The binder covers a broad surface of the thiol:disulfide interchange protein DsbG, including two exposed strand edges and a helix bearing aromatic side chains. The structures and outcomes described here are a model's predictions, plausible but untested by experiment.

Target: GKADAPRVIYTFSDPNCPYCHRFWDAARPWVDAGKVQLRHILVGIISEDSPNKAAAILGAPDRSAALLENEHRFERGGIAPAKSVPADVSKTLEDHQMLMLTLGFRGTPGIVVRDGQGGIRKYKGMPQ

Starting binder: SASADSVVDAEEIYEELLELHRESESNSTDIELPQSIFSKRSDKQLIRFIASIIGDEEAAEEFLALL

Predicted structure:
Amino acid sequence: GKADAPRVIYTFSDPNCPYCHRFWDAARPWVDAGKVQLRHILVGIISEDSPNKAAAILGAPDRSAALLENEHRFERGGIAPAKSVPADVSKTLEDHQMLMLTLGFRGTPGIVVRDGQGGIRKYKGMPQ
Amino acid sequence: SASADSVVDAEEIYEELLELHRESESNSTDIELPQSIFSKRSDKQLIRFIASIIGDEEAAEEFLALL
Repeated sequence: GKADAPRVIYTFSDPNCPYCHRFWDAARPWVDAGKVQLRHILVGIISEDSPNKAAAILGAPDRSAALLENEHRFERGGIAPAKSVPADVSKTLEDHQMLMLTLGFRGTPGIVVRDGQGGIRKYKGMPQ
Repeated sequence: SASADSVVDAEEIYEELLELHRESESNSTDIELPQSIFSKRSDKQLIRFIASIIGDEEAAEEFLALL
């Protein structure tokens, strides 16, 4: 039933963000148990190839699997970046960054959860 | 699994993004995380942080015992 639904955590994340990776890794026990669902809102701001890695993920036939590839390979360079960033992907990443800034995050990870009482809690990581 | 980590974009969650923005302006709690919580030596702090977010301190004790 609805009481058994996983808690949803939104995270603004960059494919090259080490703190985003640490958060993802620490969450695995709850994600694997079906208690948490992570919703990744990608940005491309940390490194020169961050937009290209985000494009590789967003353009993949299975975006969740591509995100997981990046995280499982994180210490080995992450997902291979796309050679170019299509214009629609570039626009999407710009919109995500604008929302991140509007919500008051200055870098990744930006973590947002509902507090169960009609509000939200925002957990702000330090800029890279 | 892939369903447990989803990659969203603005078009897919536009209405939810607007709701999050409005709630952020009127009913939000902003919490700064110390940079140290994300270091390799802070596995316990990060696990406890996640447990506090979701209200699952019992599972956190189980996971911490495995470290």

Names such as W30 always denote target residues, while binder residues go by position. Each candidate alters the baseline, the best design so far, and its changes carry forward only if it becomes the new baseline.

## Candidate 1

Q: What follows from E to N at position 19, N to R at position 27 and I to Y at position 50?

A: Computed binding holds about level. Position 19 loses its salt bridge to R114, and 27 its backbone pairing with I120. The tyrosine keeps isoleucine's contacts with F23, A26, A27 and W30 and reaches I9, possibly compensating.

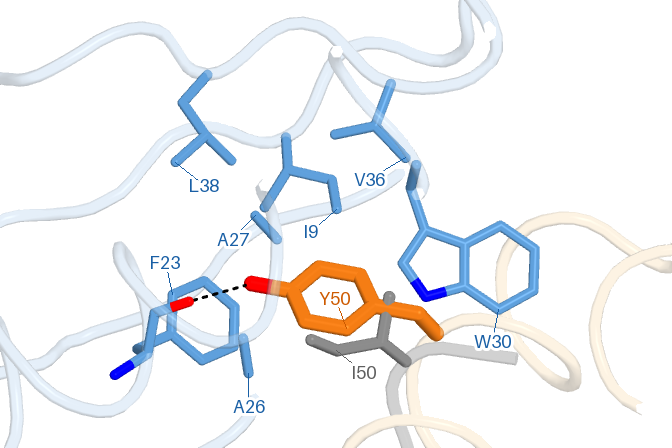
I to Y at position 50 near F23 and W30, with the old side chain gray, the new orange and target residues blue. Here and below, any dashes link polar atoms that lie close in one sampled model; some don't hold up in repeat predictions, and the text doesn't count them.

## Candidate 2

Q: How about S to V at position 6, I to Q at 31, I to W at 53 and A to Y at 60?

A: Computed binding goes down. Positions 6 and 31 keep their strand pairing, but tryptophan loses isoleucine's contact with I9, and tyrosine only grazes W30, where alanine nestled. Both rings may be too bulky.

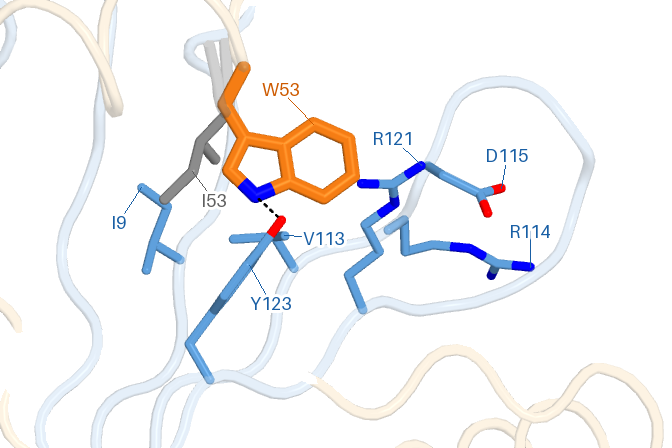
I to W at position 53, with I9, V113 and Y123.

## Candidate 3

Q: What comes of L to W at position 33, L to Q at 46 and A to W at 59?

A: A weaker binder is expected. Both tryptophans find new nonpolar partners, but polar glutamine in the second helix gives up leucine's packing against R22, F23 and A26, perhaps the greater loss.

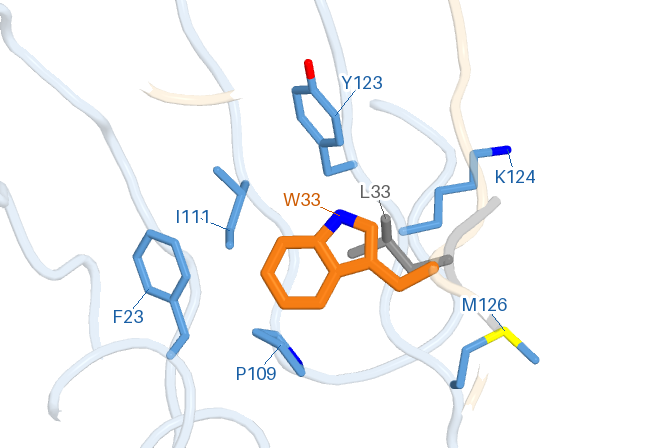
L to W at position 33, with F23, I111 and Y123.

## Candidate 4

Q: What about A to R at position 2, D to R at 9 and F to I at 38?

A: This candidate is less likely to bind, by the model. Position 9 trades attraction to R63 for a like-charge encounter, though it gains a salt bridge to D88. Loop position 38 leaves Y19 and P109, and 2 leaves S64.

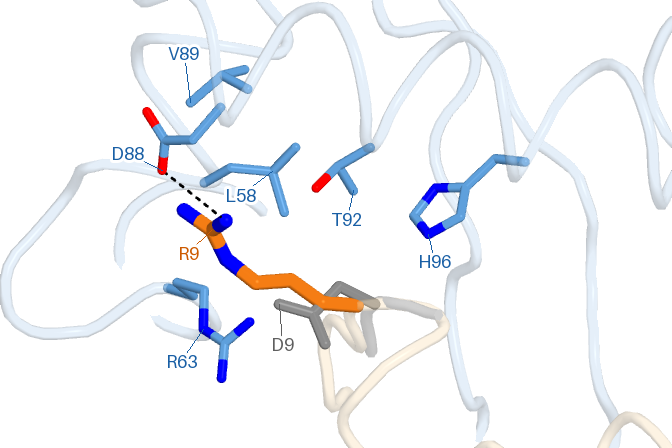
D to R at position 9, with R63 and D88.

## Candidate 5

Q: What follows from A to V at position 4, I to N at 53 and A to I at 60?

A: Computed binding drops sharply. Asparagine hydrogen-bonds to Y123 but abandons I9 and V113, a greasy patch that probably suits an amide poorly. Position 4 loses its pairing with L38, and 60 leaves W30.

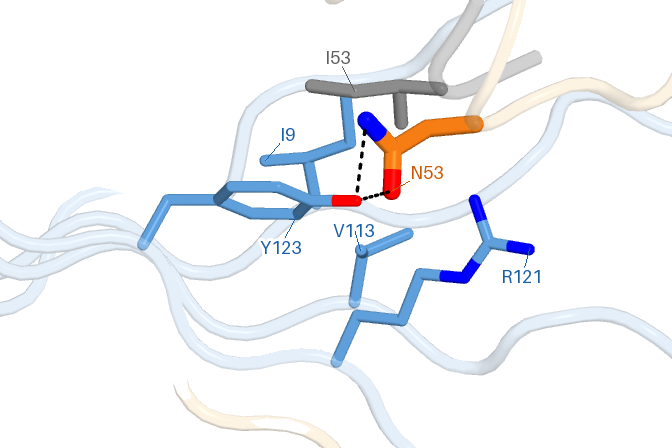
I to N at position 53, with I9, V113 and Y123.

## Candidate 6

Q: How about L to V at position 17, L to P at 20 and F to Y at 63?

A: Computed binding goes up, making this the baseline. In the first helix, position 17 shifts from L99 to Y10, and proline settles against R114 and G119, where leucine made only glancing contact. Tyrosine keeps the packing on P29 and W30, and its hydroxyl allows a hydrogen bond to P29's backbone. Any of these could contribute.

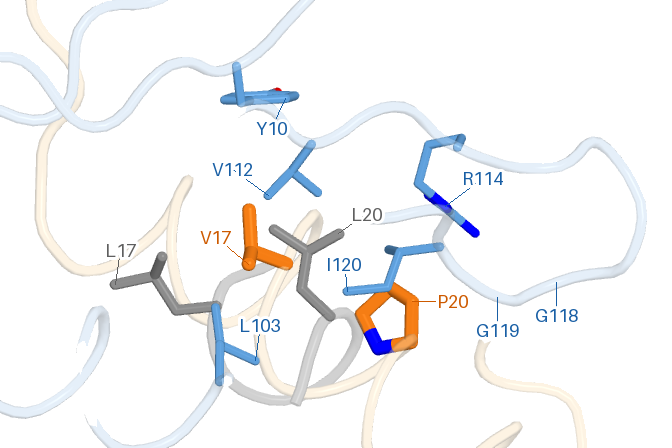
L to P at position 20 and L to V at 17, with Y10, R114 and G119.

## Candidate 7

Q: What comes of L to Q at position 46, F to E at 49 and A to Q at 51?

A: A much weaker binder is expected. All three replace nonpolar side chains in the second helix with polar ones. Packing on F23, I111, Y123 and W30 fades at these positions, which probably explains the fall.

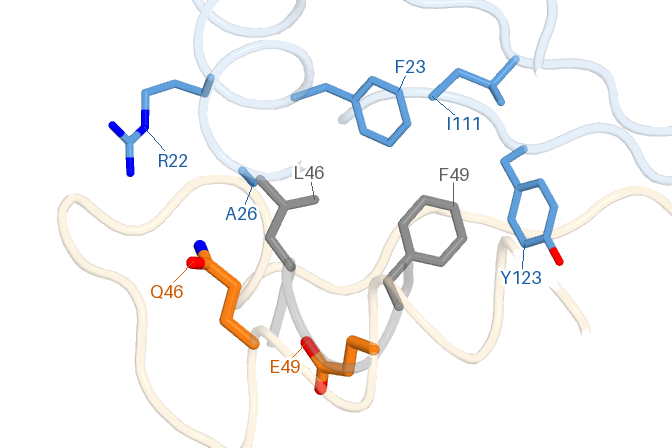
L to Q at position 46 and F to E at 49, with F23, I111 and Y123.

## Candidate 8

Q: What about K to R at position 40, L to K at 46 and A to L at 60?

A: Computed binding falls. Arginine gains a salt bridge to E75 but sits near positive R22. Lysine retains only A26 of leucine's three partners, and position 60 again loses W30 on growing larger.

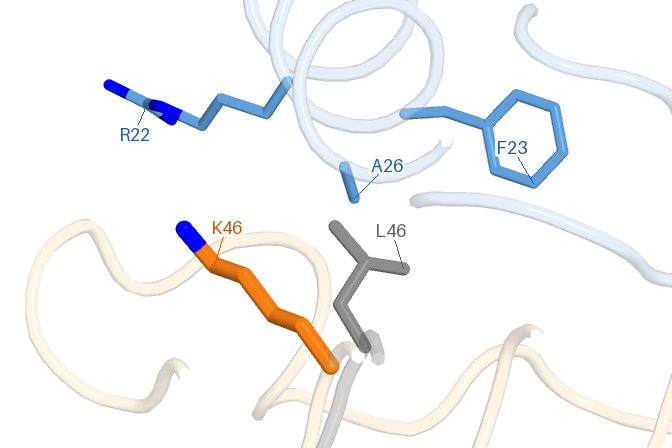
L to K at position 46, with R22, F23 and A26.

## Candidate 9

Q: What follows from A to D at position 2, E to K at 16, I to F at 53 and Y to R at 63?

A: By the model, binding becomes less likely. Lysine forfeits the salt bridge to R114 and approaches positive R39. Phenylalanine trades Y123 for R7, while arginine gains a salt bridge to D25 but loses W30.

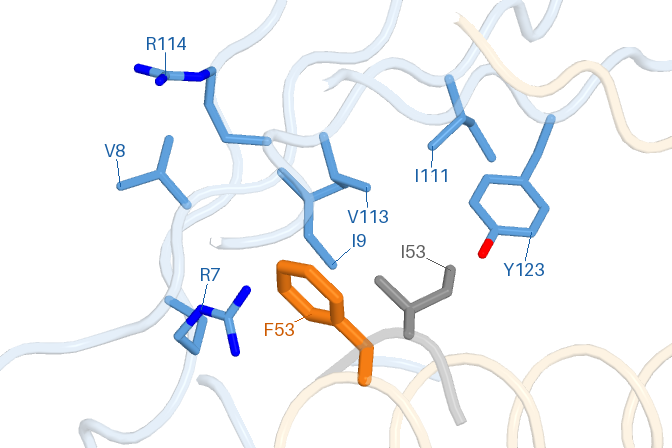
I to F at position 53, with R7, I9 and V113.

## Candidate 10

Q: How about Q to E at position 35, I to E at 50 and A to S at 60?

A: The expected result is a weaker binder. Loop position 35 lets go of Y19 and M126, while serine stays on W30. Glutamate at 50 keeps isoleucine's neighbors, but placing a charge between F23 and W30 is probably costly.

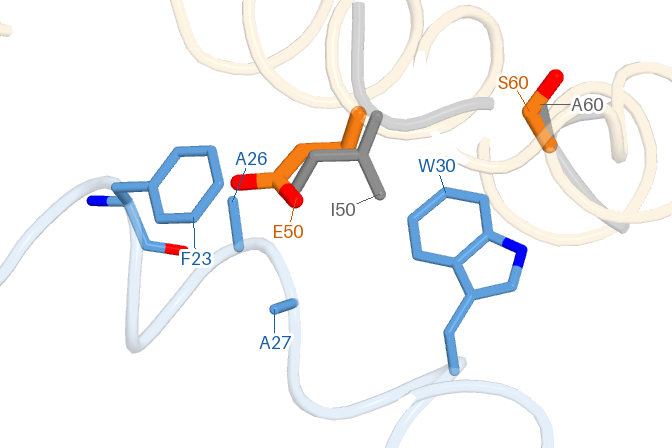
I to E at position 50 and A to S at 60, with F23 and W30.

## Candidate 11

Q: What comes of A to N at position 2, S to R at 6, V to I at 8 and I to M at 53?

A: The model finds binding more likely, and this becomes the baseline. Positions 6 and 8 keep their strand pairing, with arginine adding contact with Q37 despite nearby R39. Methionine retains I9, V113 and Y123 and reaches F23 and I111. Its flexible, nonpolar chain may fit better than rings or an amide, though it is not tested alone.

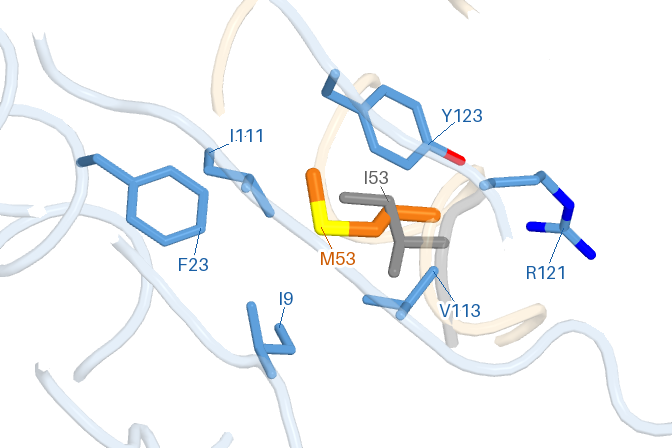
I to M at position 53, with I9, F23, I111, V113 and Y123.

## Candidate 12

Q: What about D to Y at position 5, Y to R at 14 and N to R at 27?

A: A stronger binder is expected, so these changes enter the baseline. In the first strand, tyrosine exchanges aspartate's polar bonds to W24, R28 and H40 for packing among W24, V31, L38 and L68, which plausibly suit a ring. Position 14 keeps L99 and adds a salt bridge to D95, while 27 still pairs with I120.

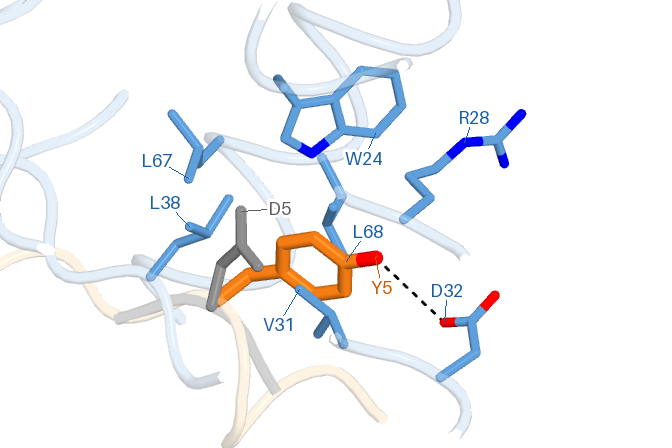
D to Y at position 5, with W24, V31, L38 and L68.

## Candidate 13

Q: What follows from A to S at position 10, I to T at 13, H to Y at 21 and D to I at 43?

A: Computed binding barely moves. Threonine trades Y10 and V112 for a hydrogen bond to H96, which position 10 releases. Tyrosine reaches L103 and K122, and 43 swaps its R22 salt bridge for packing on A26. Gains and losses may cancel.

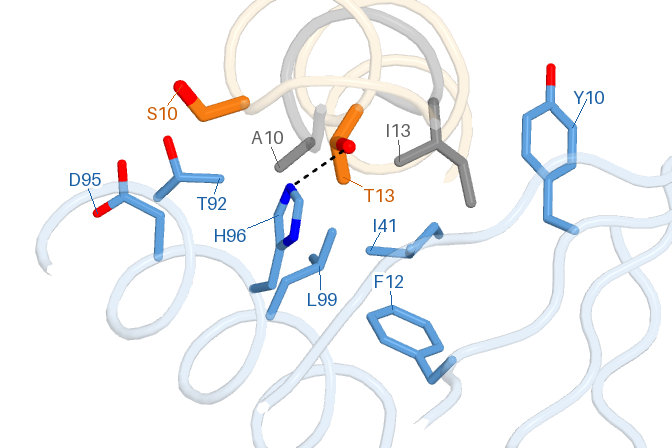
I to T at position 13 and A to S at 10, with I41, T92 and H96.

## Candidate 14

Q: How about A to S at position 10, E to S at 32 and L to I at 33?

A: Computed binding goes down steeply. Isoleucine keeps leucine's contacts, and serine at 10, though it loses H96, was tolerated before. The lost salt bridge from strand position 32 to R106 is a suspect, but the contacts hardly explain so large a drop.

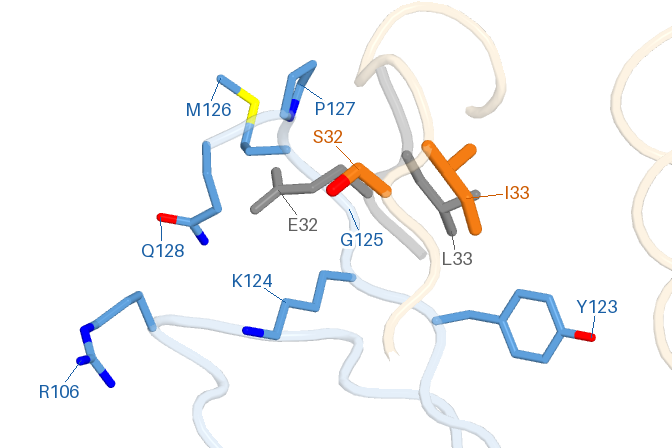
L to I at position 33 and E to S at 32, with R106, Y123 and K124.

## Candidate 15

Q: What comes of N to Q at position 2, S to A at 3, I to W at 13 and D to Y at 43?

A: This is about as likely to bind, by the model. Position 2 gains a hydrogen bond as 3 loses one. Tryptophan extends the packing to F12, L99 and L103, perhaps offset by lost salt bridges, including that from 43 to R22.

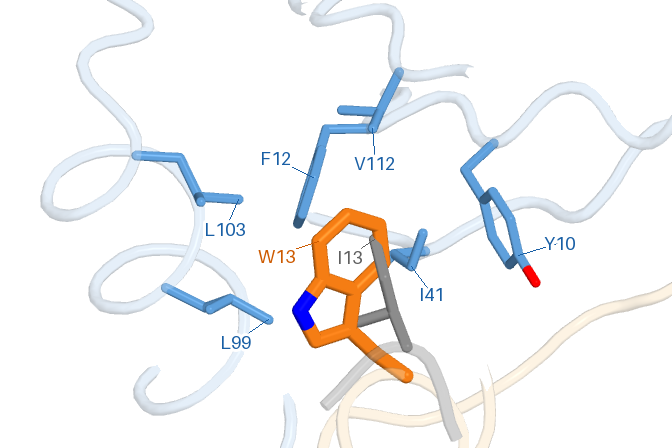
I to W at position 13, with F12, L99 and L103.

## Candidate 16

Q: What about S to N at position 3, I to M at 8, I to P at 13 and I to T at 50?

A: Computed binding declines. Positions 3 and 8 keep their partners. Proline loses Y10 and V112 and may strain the first helix, while the smaller threonine no longer reaches F23 or A26.

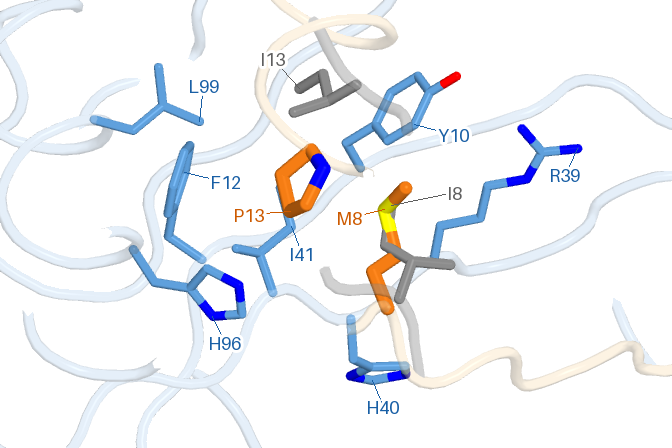
I to M at position 8 and I to P at 13, with Y10, I41 and H96.

## Candidate 17

Q: What follows from I to T at position 13, L to I at 33 and D to I at 43?

A: Expected binding is essentially unchanged. Position 13 shifts to L99, and 43 again trades R22 for A26. Isoleucine at 33 preserves the pairing with K124, suggesting it did not cause candidate 14's fall by itself.

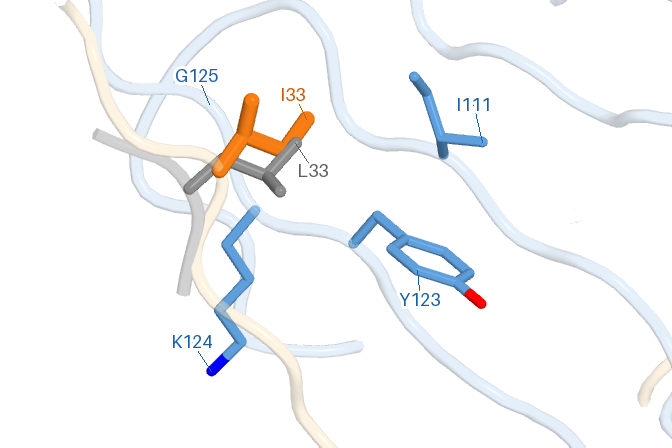
L to I at position 33, with Y123, K124 and G125.

## Candidate 18

Q: How about Y to F at position 5, E to H at 32 and L to P at 33?

A: Binding is far less likely, by the model. Phenylalanine still packs well, but histidine loses R106. Proline, lacking a backbone NH, loses the pairing with K124 and the packing on Y123, probably unsettling the second strand.

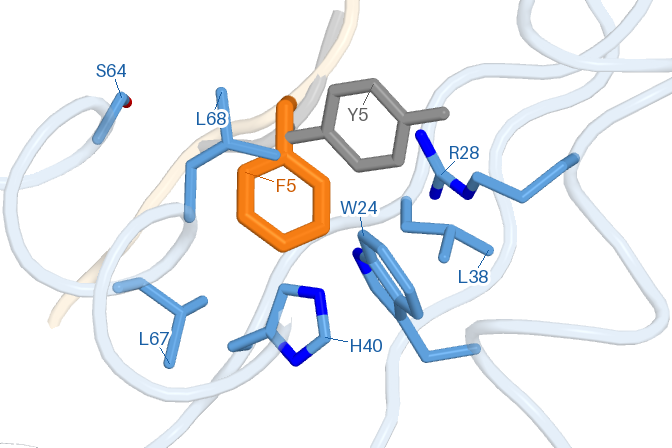
Y to F at position 5, with W24, L38 and L68.

## Candidate 19

Q: What comes of I to H at position 8, A to S at 10, L to H at 18 and S to A at 39?

A: A far weaker binder is expected. The pose shifts, with position 10 now pairing with L38 in place of 4, and 39 loses its bond to R22. Neither histidine keeps its predecessor's contacts, with Y10 and I41 or with L99 and L103, so lost nonpolar anchors may underlie the slip.

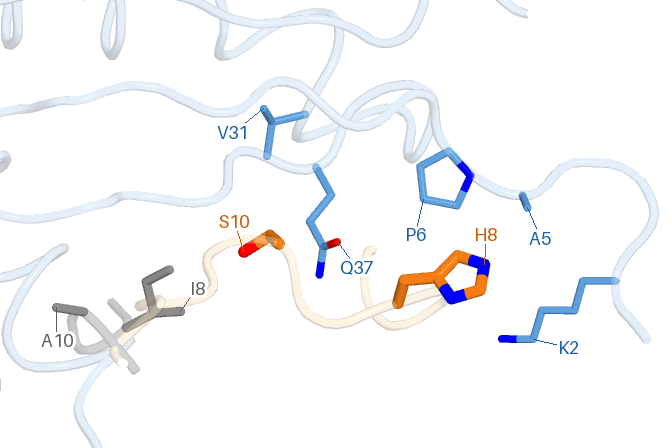
I to H at position 8 and A to S at 10, with the old binder overlaid on the new pose, near V31 and Q37.

## What the target wants

Candidate 12, which includes the changes from candidates 6 and 11, is the best overall. It is expected to be a much stronger binder than the start.

Final binder: SNSAYRVIDAEEIREEVLEPHRESESRSTDIELPQSIFSKRSDKQLIRFIASMIGDEEAAEEYLALL

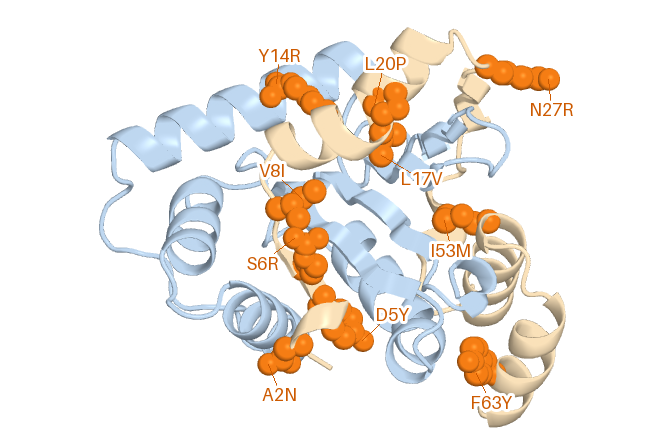
The final complex, with the target pale blue, the binder pale orange and side chains that differ from the start as orange spheres.

The predictions favor two paired backbone stretches: positions 4 to 8 along L38 and H40, and 27 to 33 along I120, K122 and K124. Around them, they favor an aromatic ring at 5, nonpolar side chains at 8, 18 and 33, and salt bridges from arginine at 14 and glutamate at 32.

In the second helix, they favor nonpolar residues at 46, 49 and 50 against F23 and its neighbors, with methionine at 53. Beside W30, a small residue at 60 and tyrosine at 63 appear to suit. Positions 13 and 43 tolerate some variety.

Since changes come in groups, these preferences are inferences. The predictions argue against polar or charged replacements on the nonpolar faces, large rings at 53, proline at 33, and positive charges at 9 or 16, near the target's arginines.